The target is a hemerythrin-like domain-containing protein from Peptoclostridium.

Target sequence: MLIWKDSYSVGVEAIDKQHKVLFEIGNDIASAMKSDKDDKYDDIMYMLEELIDYTEYHFSFEEEMLEKNGLPLSDKHLEQHRFFIDKLTEKKSDEIDESQGETLNELFGFVTDWIVTHILSTDKEYQAPLNGKGVF

Starting nanobody binder, numbered sequentially along the chain: EVQLQESGGGLVQAGGSLRLSCAASGSISTRNRAGWYRQAPGKQREVVAVIFKHKRIDYVDSVKGRFTISRDNAKNTVYLQMNSLKPEDTAVYYCNVRVNRKKRSQEWGKGTLVTVSS

Computed backbone of the complex, before any changes:
Amino acid sequence: MLIWKDSYSVGVEAIDKQHKVLFEIGNDIASAMKSDKDDKYDDIMYMLEELIDYTEYHFSFEEEMLEKNGLPLSDKHLEQHRFFIDKLTEKKSDEIDESQGETLNELFGFVTDWIVTHILSTDKEYQAPLNGKGVF
Amino acid sequence: EVQLQESGGGLVQAGGSLRLSCAASGSISTRNRAGWYRQAPGKQREVVAVIFKHKRIDYVDSVKGRFTISRDNAKNTVYLQMNSLKPEDTAVYYCNVRVNRKKRSQEWGKGTLVTVSS
Repeated sequence: MLIWKDSYSVGVEAIDKQHKVLFEIGNDIASAMKSDKDDKYDDIMYMLEELIDYTEYHFSFEEEMLEKNGLPLSDKHLEQHRFFIDKLTEKKSDEIDESQGETLNELFGFVTDWIVTHILSTDKEYQAPLNGKGVF
Repeated sequence: EVQLQESGGGLVQAGGSLRLSCAASGSISTRNRAGWYRQAPGKQREVVAVIFKHKRIDYVDSVKGRFTISRDNAKNTVYLQMNSLKPEDTAVYYCNVRVNRKKRSQEWGKGTLVTVSS
């Protein structure tokens, strides 16, 4: 369960909003995984597709914001964005089903750990540069 | 690949409404997201609203509660209903759709001008 903390803020309201949406989708997946429904894996795969789509949008938004403010995109940021999207796309294409519930739990653990780590390290690096450009 | 054409722009007084339409030349059902962007004179293009294949919708805060994005896959059309318009909403509005993350495929319309007079 992902719990938003004020310390996760990167000092940019639009980015913080999107980070909170990523937490929301992640928590919806976690809740679906606890369900006893027969079709829960179909629901979870749908939510994973939503997470992939929103994450790609979020990365594009961050990259455009930095570019239009004349701030460099670090190789570290670009690699993390590409790595995460590639991993999520790879796991979805494996067509996870009900017989792979333990594999799905491991995938979700990877996703949640990556989101929090990205916020706490890479996206935090944006705060001072963007605030210095008047972006809050 | 599709071509996009926006329509519905024009001159309107503050407090008024406009409905923008974005007609696609082909199917948009596989597009992961569609969006409306705007560019005011002398400013950079900004996102206004995004609607995803899975129905999630994001709005920029300045239009939340006033604008509504929707998509009709059967008609291959994306809409932006704009209510309670303000002079600050004056811009050229562009439609955009995007296909999957492993392609650079995204399509932009030519834009439609919205002018909100005070």

Nothing here was measured: all structures and effects on binding are computed predictions.

## Trial 1: Phe52Leu

In the binder's CDR2 loop, Phe52 rests against target Asp53, Tyr54 and Tyr57. Suppose Phe52Leu were present: would predicted binding be poorer?

Result: Yes, poorer, so the starting design remains the parent sequence. Leucine keeps the tyrosine contacts but loses Asp53, suggesting that it covers this helical surface less well than a flat ring.

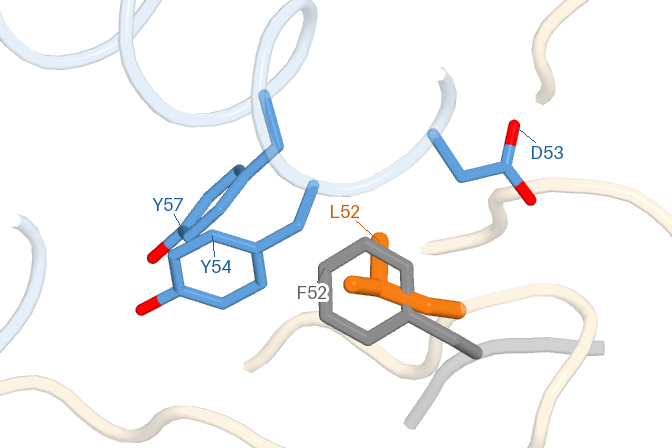
Phe52Leu, with the old side chain gray, the new one orange, and target Asp53, Tyr54 and Tyr57 blue. In every panel, a dashed line is a polar contact in that particular model; a bond that most other predictions lack is treated as absent in the text.

## Trial 2: Lys53Val

Binder Lys53, in CDR2, forms a salt bridge with target Glu49. Is Lys53Val predicted to improve on the parent sequence?

Result: Yes, an improvement, and it is carried forward. Valine lies against target Glu49 and Asp53, with a backbone hydrogen bond to Asp53, which binder Arg33 now also leans on. A compact side chain may let the loop settle closer, outweighing the lost salt bridge.

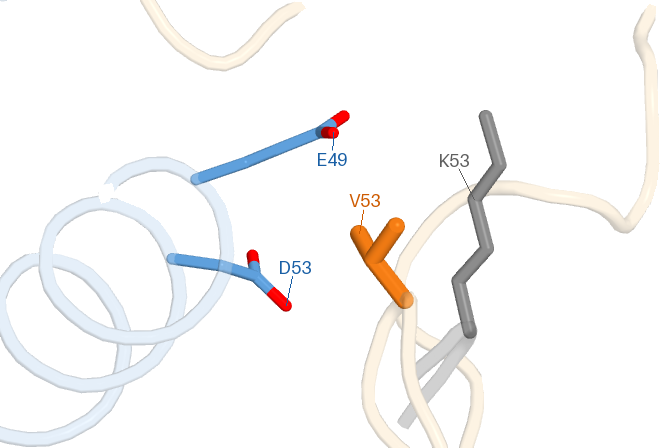
Lys53Val beside target Glu49 and Asp53.

## Trial 3: Asp58Trp

Binder Asp58, in CDR2, hydrogen-bonds to target Tyr54. Would Asp58Trp be expected to give a better binder?

Result: No, a far worse one. Tryptophan loses that bond and only grazes target Tyr57. Binder Arg56 gains a salt bridge to target Asp28 but leaves Tyr54, so the bulky ring probably disturbs local packing.

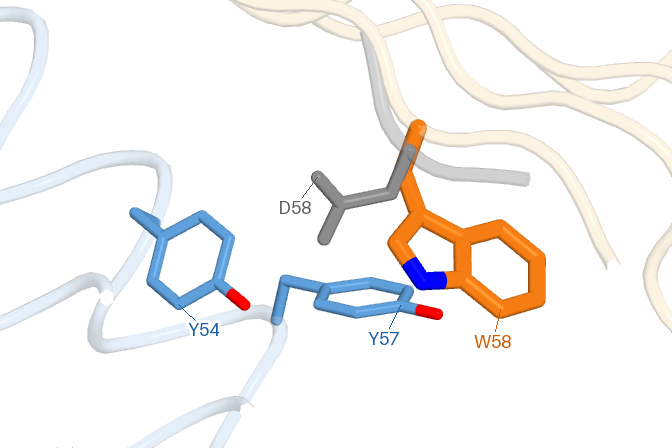
Asp58Trp beside target Tyr54 and Tyr57.

## Trial 4: Arg33Tyr

Binder Arg33, in CDR1, forms salt bridges with target Asp53 and Glu56, hydrogen-bonds to the Asp53 backbone, and lies against Asp53 and Tyr57. Should Arg33Tyr be avoided?

Result: Yes, predicted binding drops. Tyrosine retains only Tyr57, while binder Val53 loses its hold on target Asp53 and binder Arg98 its bridge to Glu56. This acidic patch seems to prefer a positive partner.

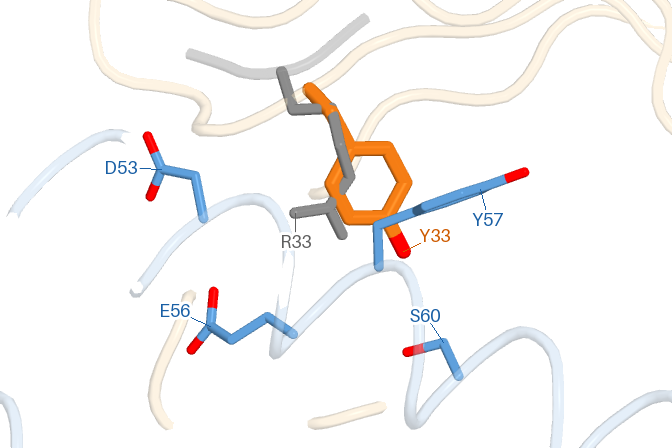
Arg33Tyr beside target Asp53, Glu56, Tyr57 and Ser60.

## Trial 5: Phe52Leu

With Val53 in the binder, neighboring Phe52 contacts target Tyr54 and Tyr57. Is it correct that Phe52Leu now outperforms the parent sequence in predicted binding?

Result: Incorrect; it underperforms by a wide margin. Leucine touches only Tyr54, and binder Arg56 trades its Tyr54 contact for a salt bridge to target Asp28. The aromatic ring may help organize this patch.

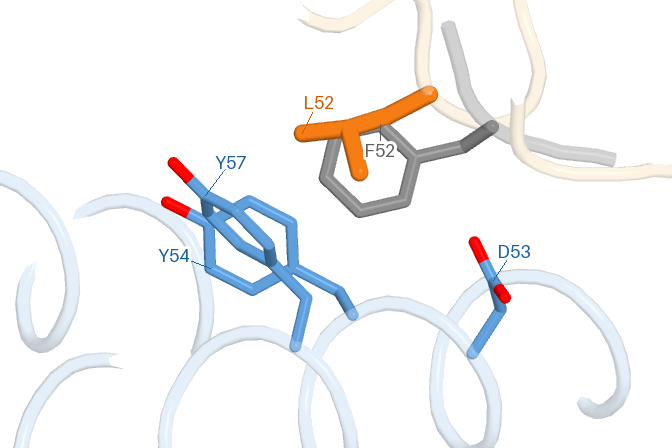
Phe52Leu beside target Asp53, Tyr54 and Tyr57.

## Trial 6: Tyr59Trp

Binder Tyr59, in CDR2, just brushes target Lys17. Suppose Tyr59Trp were present: would modelled binding be poorer?

Result: Yes, poorer. Backbone hydrogen bonds appear from Trp59 to target Lys17 and from binder Arg45 to target Lys68, so the contacts do not explain the decline.

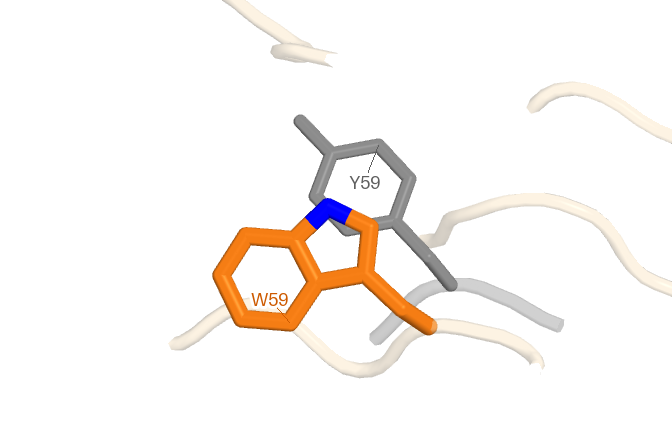
Tyr59Trp, with no target residue near enough to draw.

## Trial 7: His54Arg

Binder His54, in CDR2, sits against target Tyr46 and Glu49 and hydrogen-bonds to the Tyr46 backbone. Is His54Arg predicted to be an improvement?

Result: Yes, and it joins Lys53Val in the parent sequence. Arginine forms salt bridges with target Asp28 and Glu50 and lies along Tyr46, Met47 and Glu50. Binder Thr30 also gains a hydrogen bond to Tyr46. Arginine's reach and charge likely suit this acidic site, offsetting losses that include binder Arg33's bridge to target Glu56 and Val53's backbone bond.

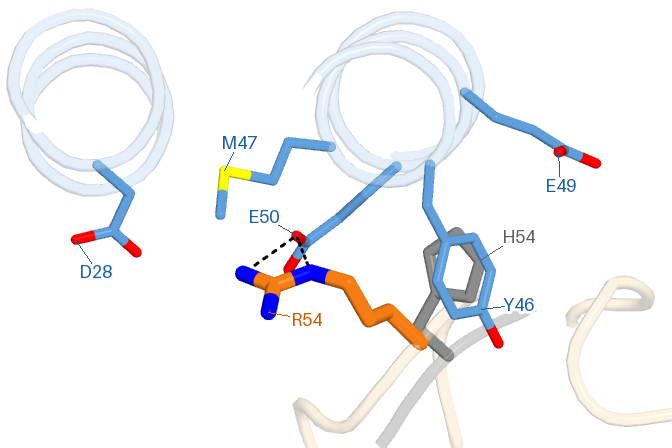
His54Arg beside target Asp28, Tyr46, Met47, Glu49 and Glu50.

## Trial 8: Asn32Ser

Binder Asn32, in CDR1, makes no consistent contact with the target. Would Asn32Ser be expected to give a better binder?

Result: No, a worse one. Serine skims target Asp53, and nearby binder residues gain contacts there, but Thr30's bond to target Tyr46 and Arg54's bridge to target Asp28 disappear. Asparagine may help indirectly by shaping the loop.

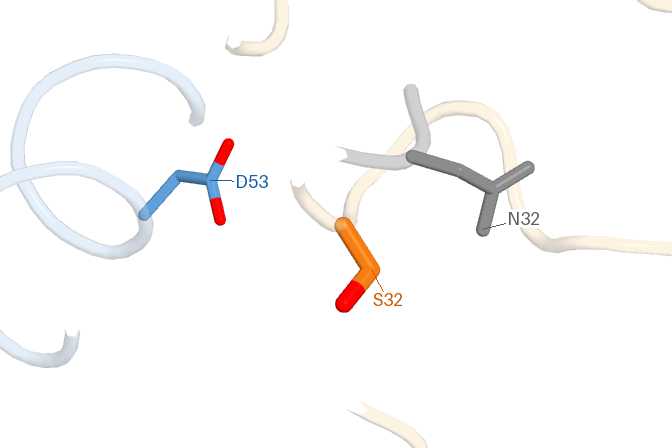
Asn32Ser beside target Asp53.

## Trial 9: Val53Arg

Binder Val53 now nestles among target Tyr46, Glu49, Glu50 and Asp53. Should Val53Arg be avoided?

Result: Yes, predicted binding drops sharply. Arginine keeps Tyr46 and forms a salt bridge with Glu49, but loses Glu50 and Asp53. Even among acidic residues, close fit appears to matter more here than complementary charge.

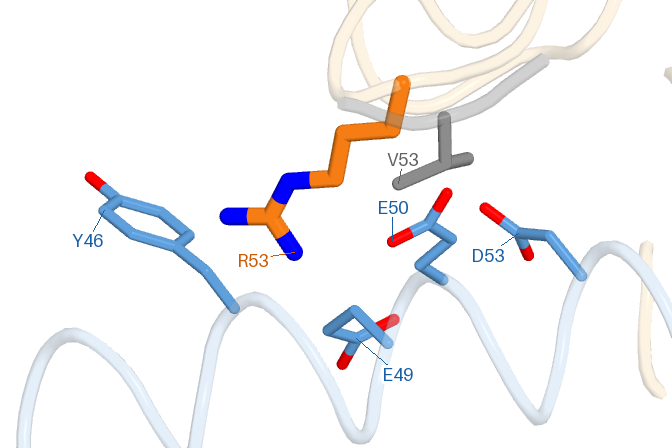
Val53Arg beside target Tyr46, Glu49, Glu50 and Asp53.

## Trial 10: Arg101Tyr

Binder Arg101, in CDR3, forms a salt bridge with target Glu49 and touches Glu56. Is it correct that Arg101Tyr outperforms the parent sequence?

Result: Incorrect; predicted performance is on par, and Arg101 stays. Tyrosine keeps only the Glu56 contact. New salt bridges from binder Arg33 and Arg104 to Glu56 may compensate.

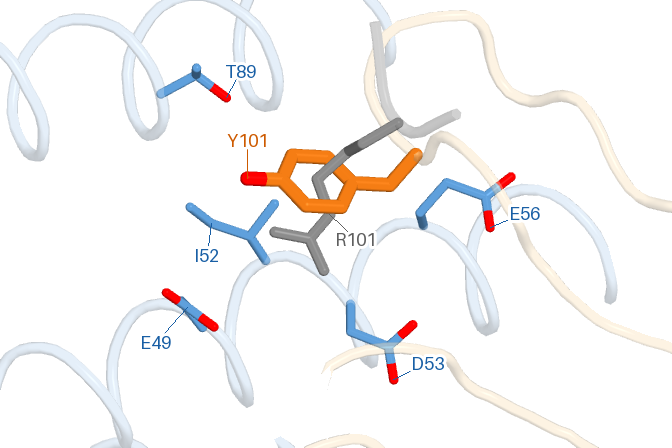
Arg101Tyr beside target Glu49, Ile52, Asp53, Glu56 and Thr89.

## Trial 11: Asp58Glu

Binder Asp58 now makes only glancing contact with target Tyr54. Suppose Asp58Glu were present: would computed binding be poorer?

Result: No, about as good as before, and Asp58 stays. Glutamate rests against Tyr54 and hydrogen-bonds to it. The longer acid seems to fit, though its added contact brings no clear benefit.

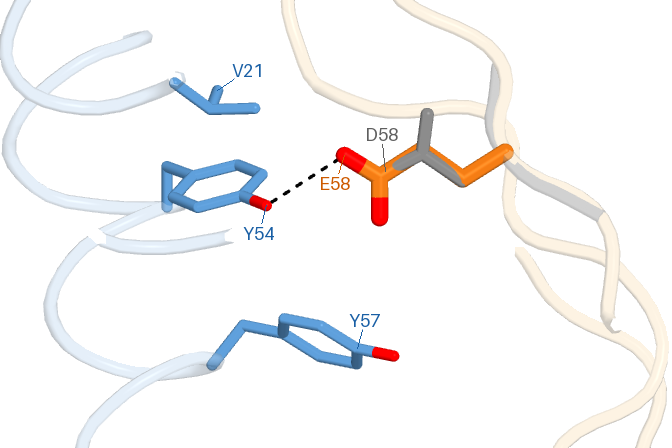
Asp58Glu beside target Val21, Tyr54 and Tyr57.

## Trial 12: Phe52Leu

With Lys53Val + His54Arg in place, binder Phe52 still meets target Tyr54 and Tyr57. Is Phe52Leu predicted to be an improvement in this setting?

Result: No, a large step backward. Leucine keeps those contacts, but among other shifts, binder Arg54 loses its bridge to target Asp28 and binder Arg45 its bond to Lys68. The ring's shape may help seat the wider interface.

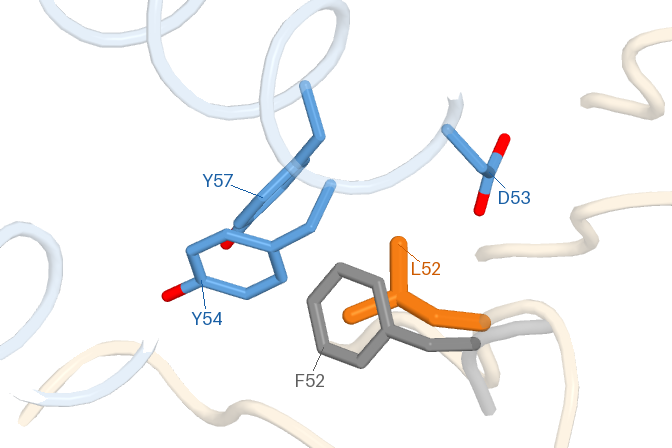
Phe52Leu beside target Asp53, Tyr54 and Tyr57.

## Trial 13: Arg33Tyr

Binder Arg33 now lies against target Asp53 and Tyr57, with a salt bridge to Asp53. Would Arg33Tyr be expected to give a better binder here?

Result: No, a worse one. Tyrosine contacts Asp53, Glu56 and Tyr57 and makes a backbone hydrogen bond to Asp53, but this apparently cannot replace the charge pairing. Binder Thr30 and Arg54 also lose their respective links to target Tyr46 and Asp28.

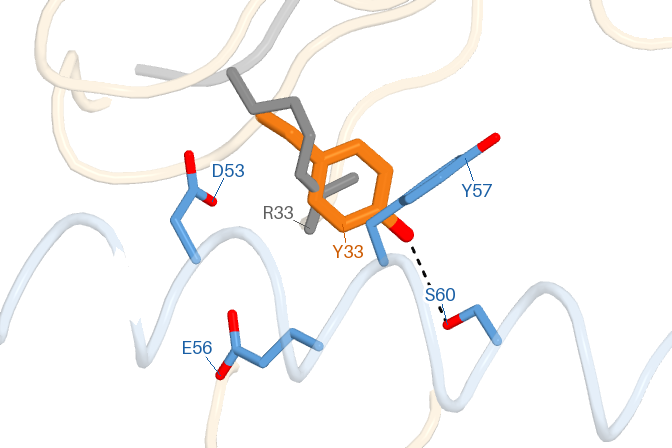
Arg33Tyr beside target Asp53, Glu56, Tyr57 and Ser60.

## Trial 14: Val53Lys

Binder Val53 touches target Tyr46, Glu49, Glu50 and Asp53. Is it correct that Val53Lys, which restores the starting residue, outperforms the parent sequence?

Result: Incorrect; it is predicted to underperform greatly. Lysine contacts Tyr46 and regains the Glu49 salt bridge, but gives up Glu50 and Asp53. Like arginine, it is probably too long to sit snugly.

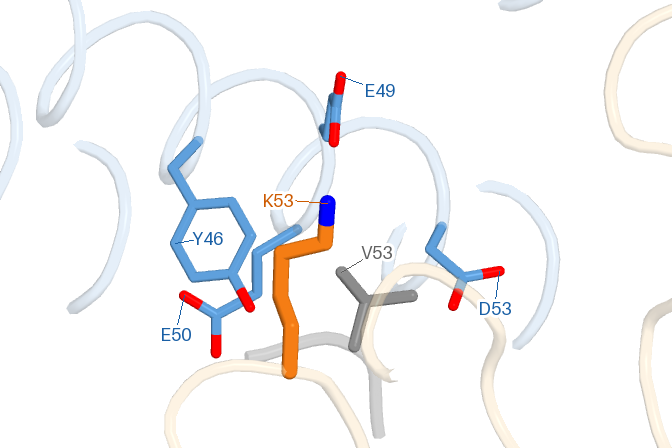
Val53Lys beside target Tyr46, Glu49, Glu50 and Asp53.

## Trial 15: Arg101Trp

Binder Arg101 pairs with target Glu49 and rests on Glu56. Should Arg101Trp be avoided?

Result: Not necessarily; it is predicted to be neutral, and the parent sequence stays. Tryptophan instead meets target Ile52 and Thr89, while binder Arg33 and Arg104 form salt bridges with Glu56. One set of contacts seems to substitute for the other.

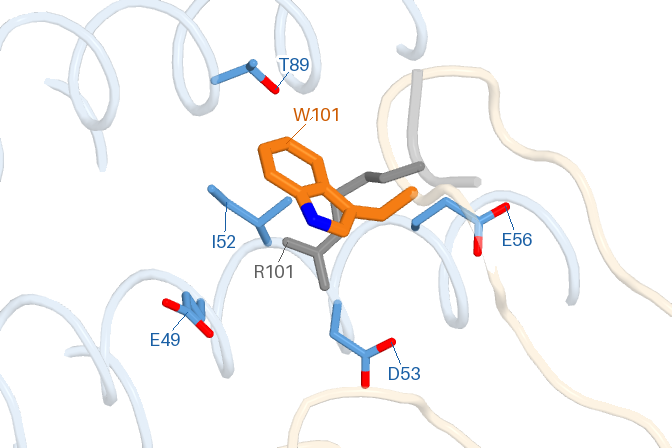
Arg101Trp beside target Glu49, Ile52, Asp53, Glu56 and Thr89.

## What the predictions favor

The best design is Lys53Val + His54Arg. It is predicted to bind far better than the starting nanobody, with moderate confidence in the modelled interface.

Final sequence: EVQLQESGGGLVQAGGSLRLSCAASGSISTRNRAGWYRQAPGKQREVVAVIFVRKRIDYVDSVKGRFTISRDNAKNTVYLQMNSLKPEDTAVYYCNVRVNRKKRSQEWGKGTLVTVSS

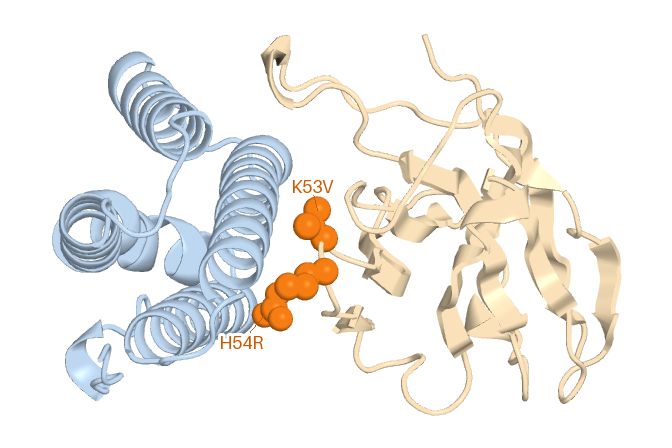
The final complex, with the target pale blue, the binder pale orange, and the Lys53Val + His54Arg side chains as orange spheres.

On this acidic, tyrosine-bearing helical surface, the predictions favor a closely fitting CDR2 surrounded by positive charges. Binder position 52 prefers aromatic phenylalanine against target Tyr54 and Tyr57, position 53 compact valine, and position 54 a long, positive arginine reaching target Asp28 and Glu50. In CDR1, they favor keeping Arg33 opposite target Asp53, and keeping Asn32 despite its lack of steady contact.

Binder position 58 accepts either acidic side chain, and position 101 tolerates arginine, tyrosine or tryptophan. The predictions argue against leucine at 52, long positive residues at 53, tyrosine at 33, serine at 32, and tryptophan at 58 or 59. As neighboring positions 53 and 54 suggest, positive charge helps only where the side chain also fits.